# Nanobody changes at a site on a VPS16-like protein

The target was vacuolar protein sorting-associated protein 16 like, from Dissostichus eleginoides; the sequence used may be a single domain of it.

Target sequence: MSFITANWNPLGEAFYRSWKSGPVVQVGWTVSDELLLVQEDGSVLIYDVFGTFKRHFSMGQEVVQSQVLEAQVFHSPYGTGVAIVTGSSRFTLATNIDDLKLRRLPEVPGLGPQSGSIVHMSVSFSYKYLALFTETGHLWDRPLHLQVSDQLGA

Starting nanobody: QVQLQESGGGLVQAGGSLRLSCAASGRTLSIVDMAWFRQTPGKEREFVAAILWATGRTLYADSVKGRLTISRGNAKNTVSLQMNVLKPDDTAVYYCAALIEYGDESIQYWGQGTQVTVSS

Here is the predicted structure of the unmutated complex.
């Protein structure tokens, strides 16, 4: 069980919400200043700055079983995106949360069990690349291919 | 092509109940989740409720928690929204949405909507 107990508001007051909806892997911000939470089962939950639950979507069926290891919220000209990697080293991308289309990315060549678990993931500032860091000290990067599979933004 | 068809909308007095239904049609559907949204004229579409297909987990907007219940319907690829203790503020067009998996992609589809009107 995970708890999120506070949101900052612009008037200098804090708002609190008890969290009982399951493990959270990552927290980020949408381009619209909403809180975005990624859970281990691939659920994505979005709250406003006052802690009001606004919406949900899933990062796919297979992630329920393999679980999210790492997630990254990123921003591009197309909107707010979410990238995840699972315990089976599979990658799923949502390019724009406001026009939802999920895409499973190809496996990274050479990344296998001997690399250990992925412990960090980052989307480049240009949103074109994904960096991965493993517990054995390997660093990988890979293209996100947003321009090939882009959805029309809102 | 996937099509979503909502039904069960209509006029009801405040305090009353309605049950909406949505059926997803298409051959060999792999549903990730189904959800309900609602929209009043001049406002943004608002999330209402979702159900994850693999686990049956449900999620609700705070404004409807305790009054509206999402569940799988009796028919295949069907979702229902039981709406109790309805208020005039619940008046809206209710849209069904489904996230459908195709190989390495998943795409969200929308129904055409069904009108719910709650009178005083």

The site consisted mainly of strands. Target residues F53 to S58 faced the binder's framework, CDR1 and CDR2, with D41 nearby and Q61 in an adjoining helix. Target residues L100 to R104, a mix of leucines and basic side chains, faced CDR3.

All structures and outcomes here were computed, and none was measured in an experiment. The starting nanobody served as the first baseline, and each mutant was compared with the baseline of its time.

## L52N+L59S

Computed binding went down sharply with L52N+L59S. Both CDR2 leucines had rested against target H56, and binder L59 also against target F53. The mutant could not be placed reliably. Small polar side chains probably covered this aromatic patch poorly, though the two changes were not separated.

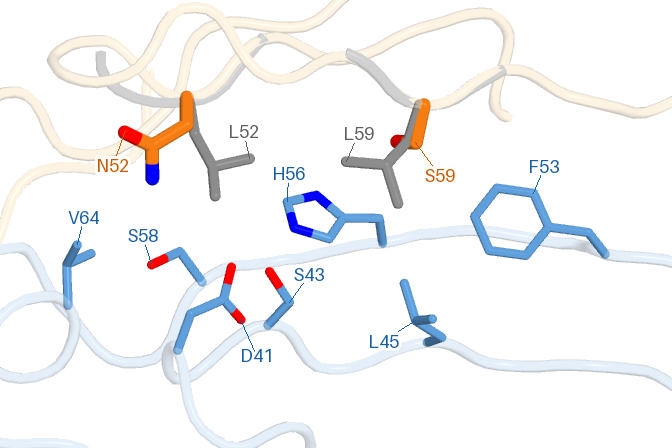
L52N+L59S laid onto the baseline pose near target F53 and H56, with old side chains gray, new ones orange and target residues blue. Each close-up shows one of several predicted models, with close polar atoms joined by dashes; a bond that most other predictions lack is treated as absent in the text.

## L99A

L99A made a far poorer predicted binder. In CDR3, L99 had packed against target L100 and L102, and with alanine no dependable pose emerged. A methyl group was presumably too short to complete this cluster of leucines.

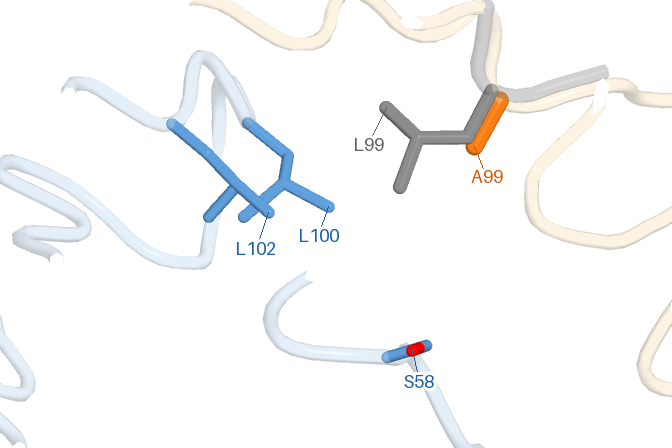
L99A beside target S58, L100 and L102.

## Y102E+S106T

The calculation favored Y102E+S106T, which became the baseline. Binder position 102 had no lasting target contact as either residue. Binder T106, like the serine, lay against target L102 and shared a backbone hydrogen bond with it.

Elsewhere, like-charge pairings of binder K65 with target R17 and binder E101 with target E62 disappeared, as did the salt bridge from binder D104 to target R104. Reduced repulsion may have helped, but neither change could be credited alone.

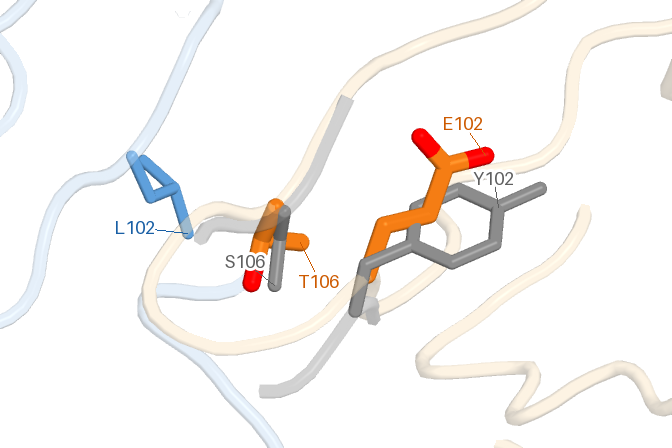
Y102E+S106T with target L102.

## A50H+A54L

A50H+A54L was computed to be strongly unfavorable. In CDR2, A50 had only grazed target H56, and binder A54 had grazed target V64. The mutant had no trustworthy pose, suggesting that at least one position lacked room for a larger side chain.

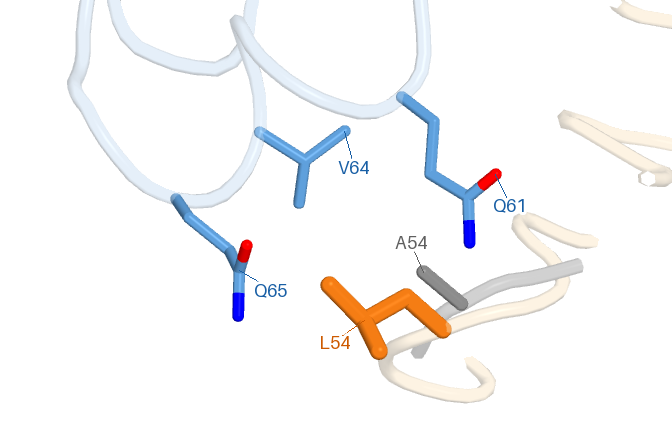
A54L near target Q61, V64 and Q65.

## A50L+T106I

With A50L+T106I, computed binding fell steeply. Binder A50 had sat at the edge of target H56, and binder T106 had paired with target L102; afterward, no convincing complex was predicted. Isoleucine retains the backbone groups needed for that pairing, so added bulk at either position was a plausible cause.

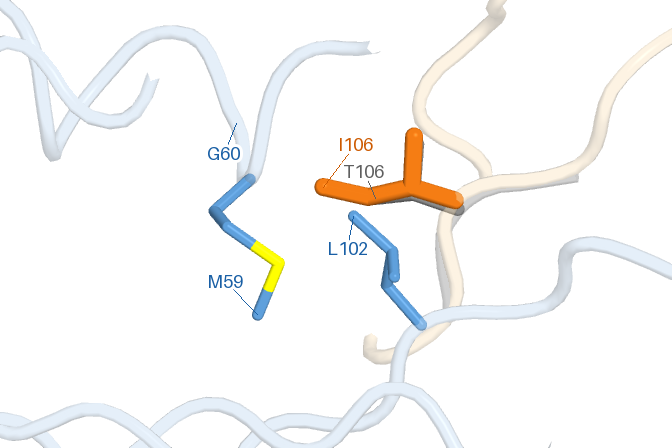
T106I near target M59, G60 and L102.

## S30N+E105S

S30N+E105S was disfavored by the calculation. Binder position 30 brushed target Q61 both before and after. Binder E105 had packed against target K101, whereas serine only skimmed target K101, L102 and R103. Removing an acidic side chain beside this basic stretch may explain the decline, although S30N could have contributed.

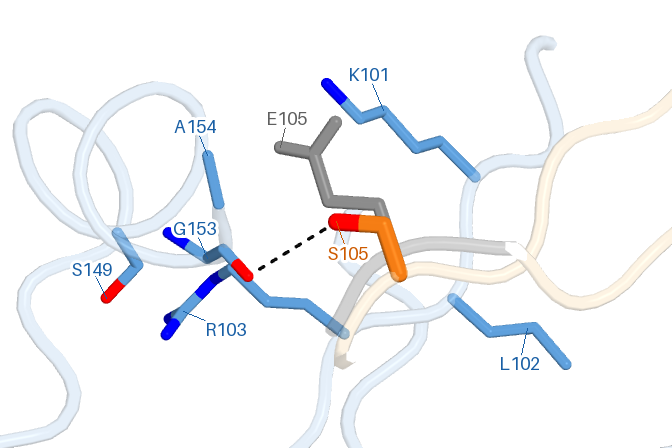
E105S beside target K101, L102 and R103.

## L59K+I107Y

The L59K+I107Y mutant was a much poorer predicted binder. Binder L59 had lain against target H56, and binder I107 against target K101. The nanobody now adopted a different pose, with its K59 on target Q65 and S66, and its Y107 meeting target Q61 through packing and a backbone hydrogen bond. The added charge or the larger ring may have been incompatible with the earlier arrangement.

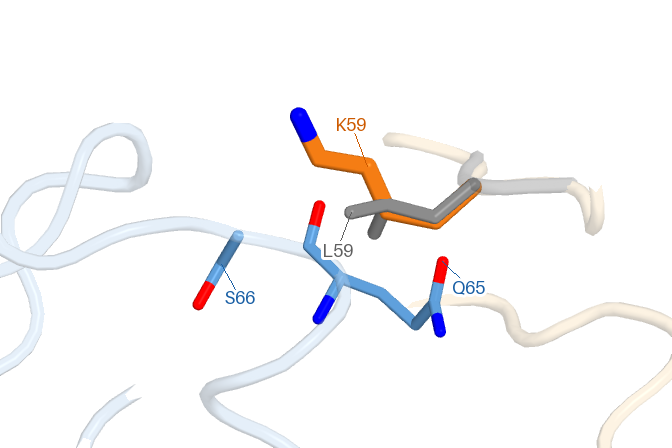
L59K near target Q65 and S66, with the baseline binder laid onto the mutant's pose.

## D33S+A54F

The calculation strongly disfavored D33S+A54F. In CDR1, D33 had hydrogen-bonded to the backbone of target S58, while binder A54 had lightly touched target V64. The mutant's placement was uncertain. Serine may have been too short for that bond, or phenylalanine too large beside the target helix.

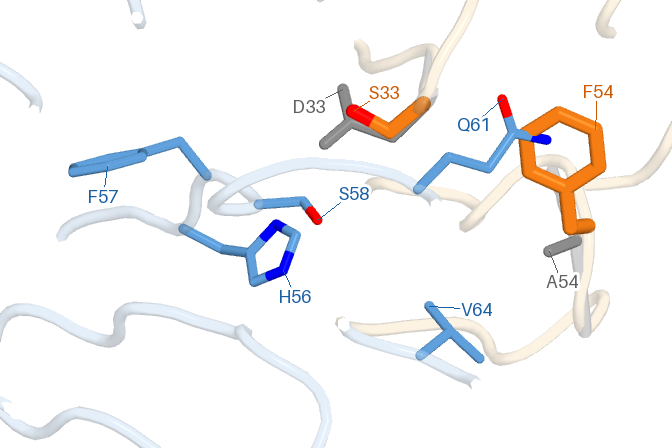
D33S+A54F laid onto the baseline pose near target S58, Q61 and V64.

## E101L

E101L sent computed binding far down. This CDR3 glutamate had hydrogen-bonded to the backbone of target Q61, and the mutant gave no reliable pose. A leucine side chain cannot make such a bond, which suggested that the position needed a polar group.

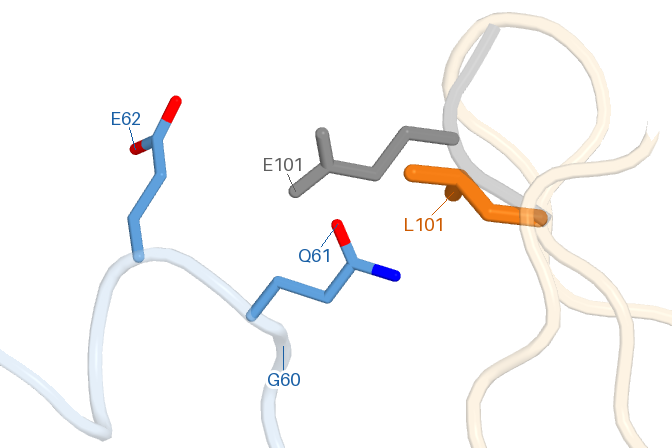
E101L beside target G60, Q61 and E62.

## L52V

Computed binding went up with L52V, and the change joined the baseline. Binder L52 had packed against target H56, while valine made only light contact with target H56 and S58. Binder D33 gained a hydrogen bond to target S58, and binder L99 lost its packing on target L100. The shorter, still hydrophobic side chain may have let neighboring CDR1 settle more closely on the target strand.

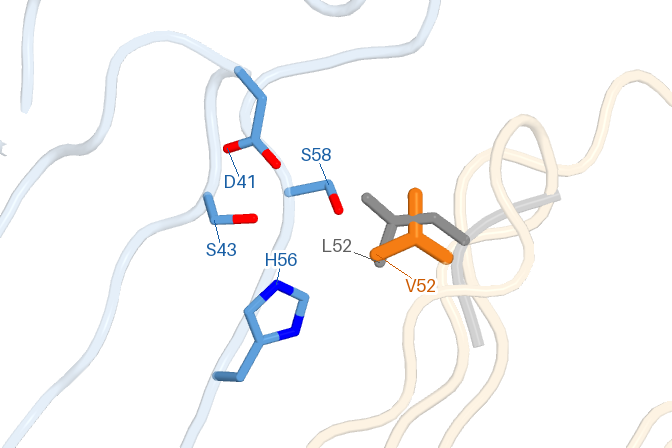
L52V near target D41, S43, H56 and S58.

## L99Y

L99Y was computed to be highly unfavorable. In this baseline, binder L99 only grazed target S58, L100 and L102. Tyrosine packed against target F57, L100 and L102, and binder E101 gained packing on target Q61 and a hydrogen bond to its backbone. These fuller contacts did not explain the result. Taken with L99A, it suggested a position suited to a medium-sized aliphatic side chain.

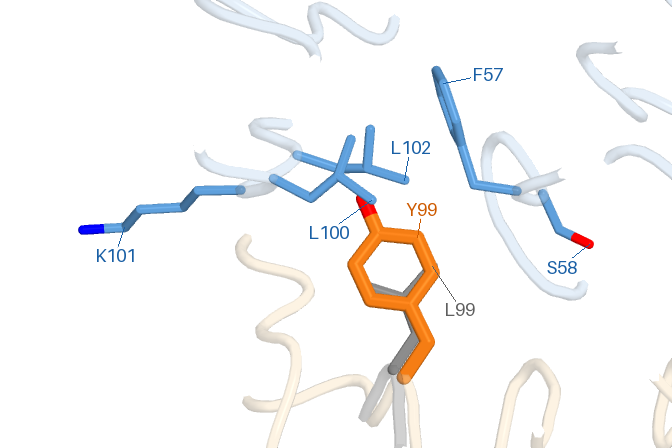
L99Y among target F57, L100 and L102.

## I31E

A large drop in computed binding followed I31E. Binder I31 had hydrogen-bonded to target Q61 through its backbone, and the mutant could not be positioned with confidence. Glutamate could in principle keep that bond, so the contacts left the loss unexplained. The isoleucine may have helped to shape CDR1.

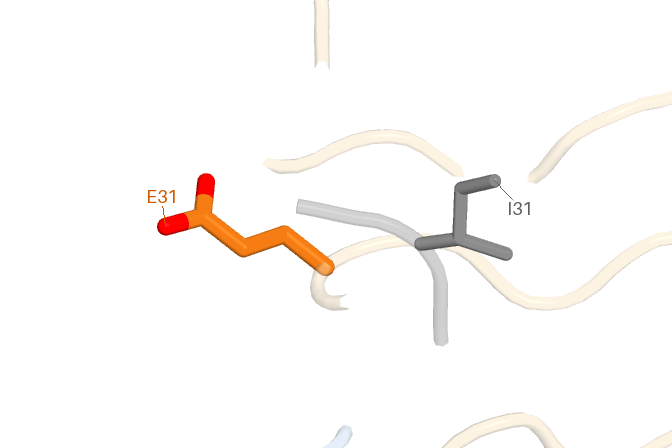
I31E, with no target residue close enough to be drawn.

## T106A+I107T

T106A+I107T gave a better predicted binder and was carried forward as the baseline. Binder A106 kept the backbone hydrogen bond and packing with target L102, so neither required a hydroxyl. Binder T107 brushed target L100 and K101 as isoleucine had, but no longer reached target L152.

Binder V32 gained packing on target S58, and binder L99 on target L100 and L102. The smaller side chains may together have let CDR3 sit more snugly.

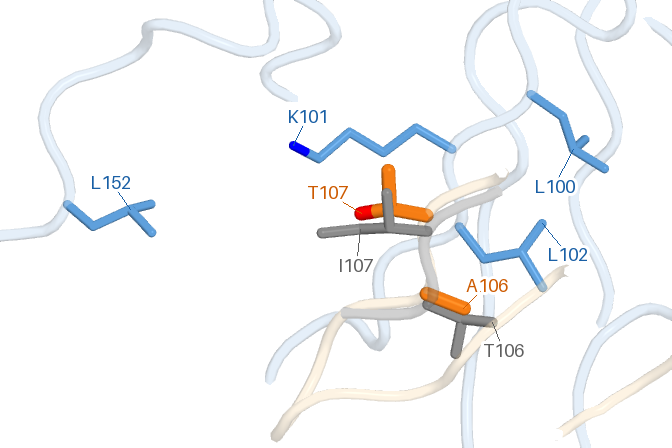
T106A+I107T near target L100, K101, L102 and L152.

## L59Q+A106G

L59Q+A106G was heavily disfavored by the calculation. Binder Q59 still lay against target F53 and H56, as leucine had. Binder G106 kept the backbone bond to target L102 but lost alanine's packing there. Binder D62 also lost its hydrogen bond to the backbone of target F53, while binder R57 gained one to that of target S21. A polar amide on the aromatic patch, a more flexible CDR3, or both could have been responsible.

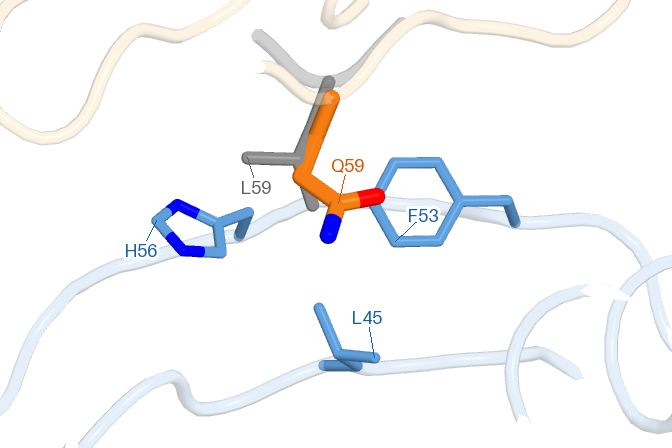
L59Q beside target L45, F53 and H56.

## D33N+D104Y

Computed binding dropped greatly with D33N+D104Y. Binder D33 had hydrogen-bonded to the backbone and side chain of target S58. Binder D104 had engaged target R104 through backbone pairing, packing and a salt bridge. No credible pose remained. Each change removed a carboxylate from a polar contact, and either loss may have mattered.

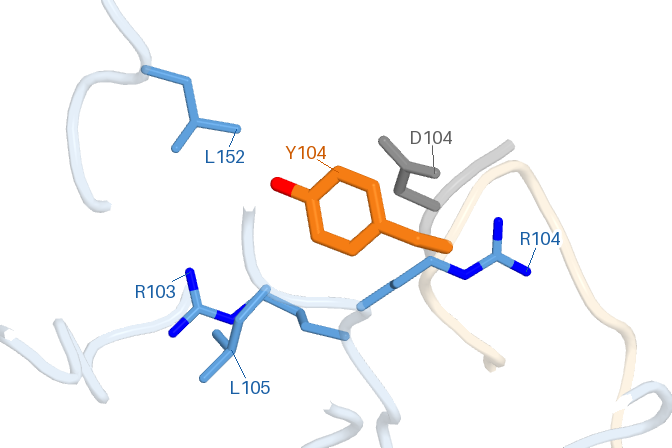
D104Y laid onto the baseline pose near target R103 and R104.

## L52V+Y102E+S106A+I107T

The best design carried L52V+Y102E+S106A+I107T relative to the start. It was a far better predicted binder than the starting nanobody, and its interface was modelled with confidence.

Final nanobody: QVQLQESGGGLVQAGGSLRLSCAASGRTLSIVDMAWFRQTPGKEREFVAAIVWATGRTLYADSVKGRLTISRGNAKNTVSLQMNVLKPDDTAVYYCAALIEEGDEATQYWGQGTQVTVSS

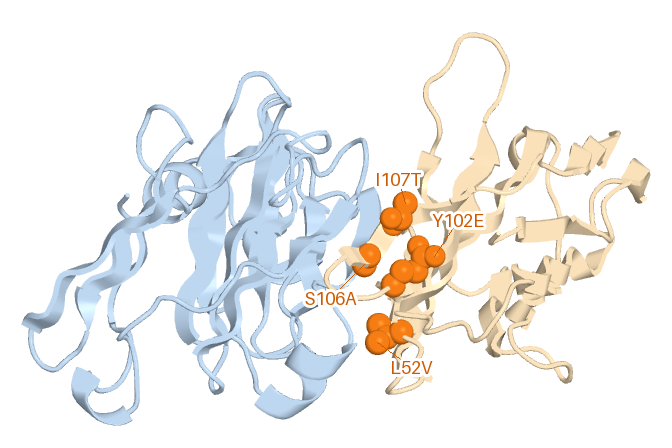
The whole final complex, with the target pale blue, the binder pale orange and the side chains of L52V+Y102E+S106A+I107T as orange spheres.

## What the target wanted from a binder

Along target L100 to R104, the predictions favored a CDR3 that paired backbone to backbone through binder A106 and D104, with leucine at binder 99 against the target leucines. Acidic binder D104 and E105 complemented target R104 and K101. Alanine at binder 106 and threonine at 107 were favored as a pair.

Around target S58 and Q61, the favored designs kept the hydrogen-bonding carboxylates of binder D33 and E101, along with binder I31. The patch around target F53 and H56 suited hydrophobic binder F47 and L59, with valine preferred to leucine at binder 52. Binder R57 formed a salt bridge with target D41, though neither it nor binder F47 was varied.

Single changes argued against alanine or tyrosine at binder 99, leucine at 101 and glutamate at 31. With less certainty, because the changes came in pairs, the predictions also disfavored bulk at binder 50 and 54, polar residues at 52 and 59, glycine or isoleucine at 106, tyrosine at 107, and removal of the acids at 33, 104 and 105.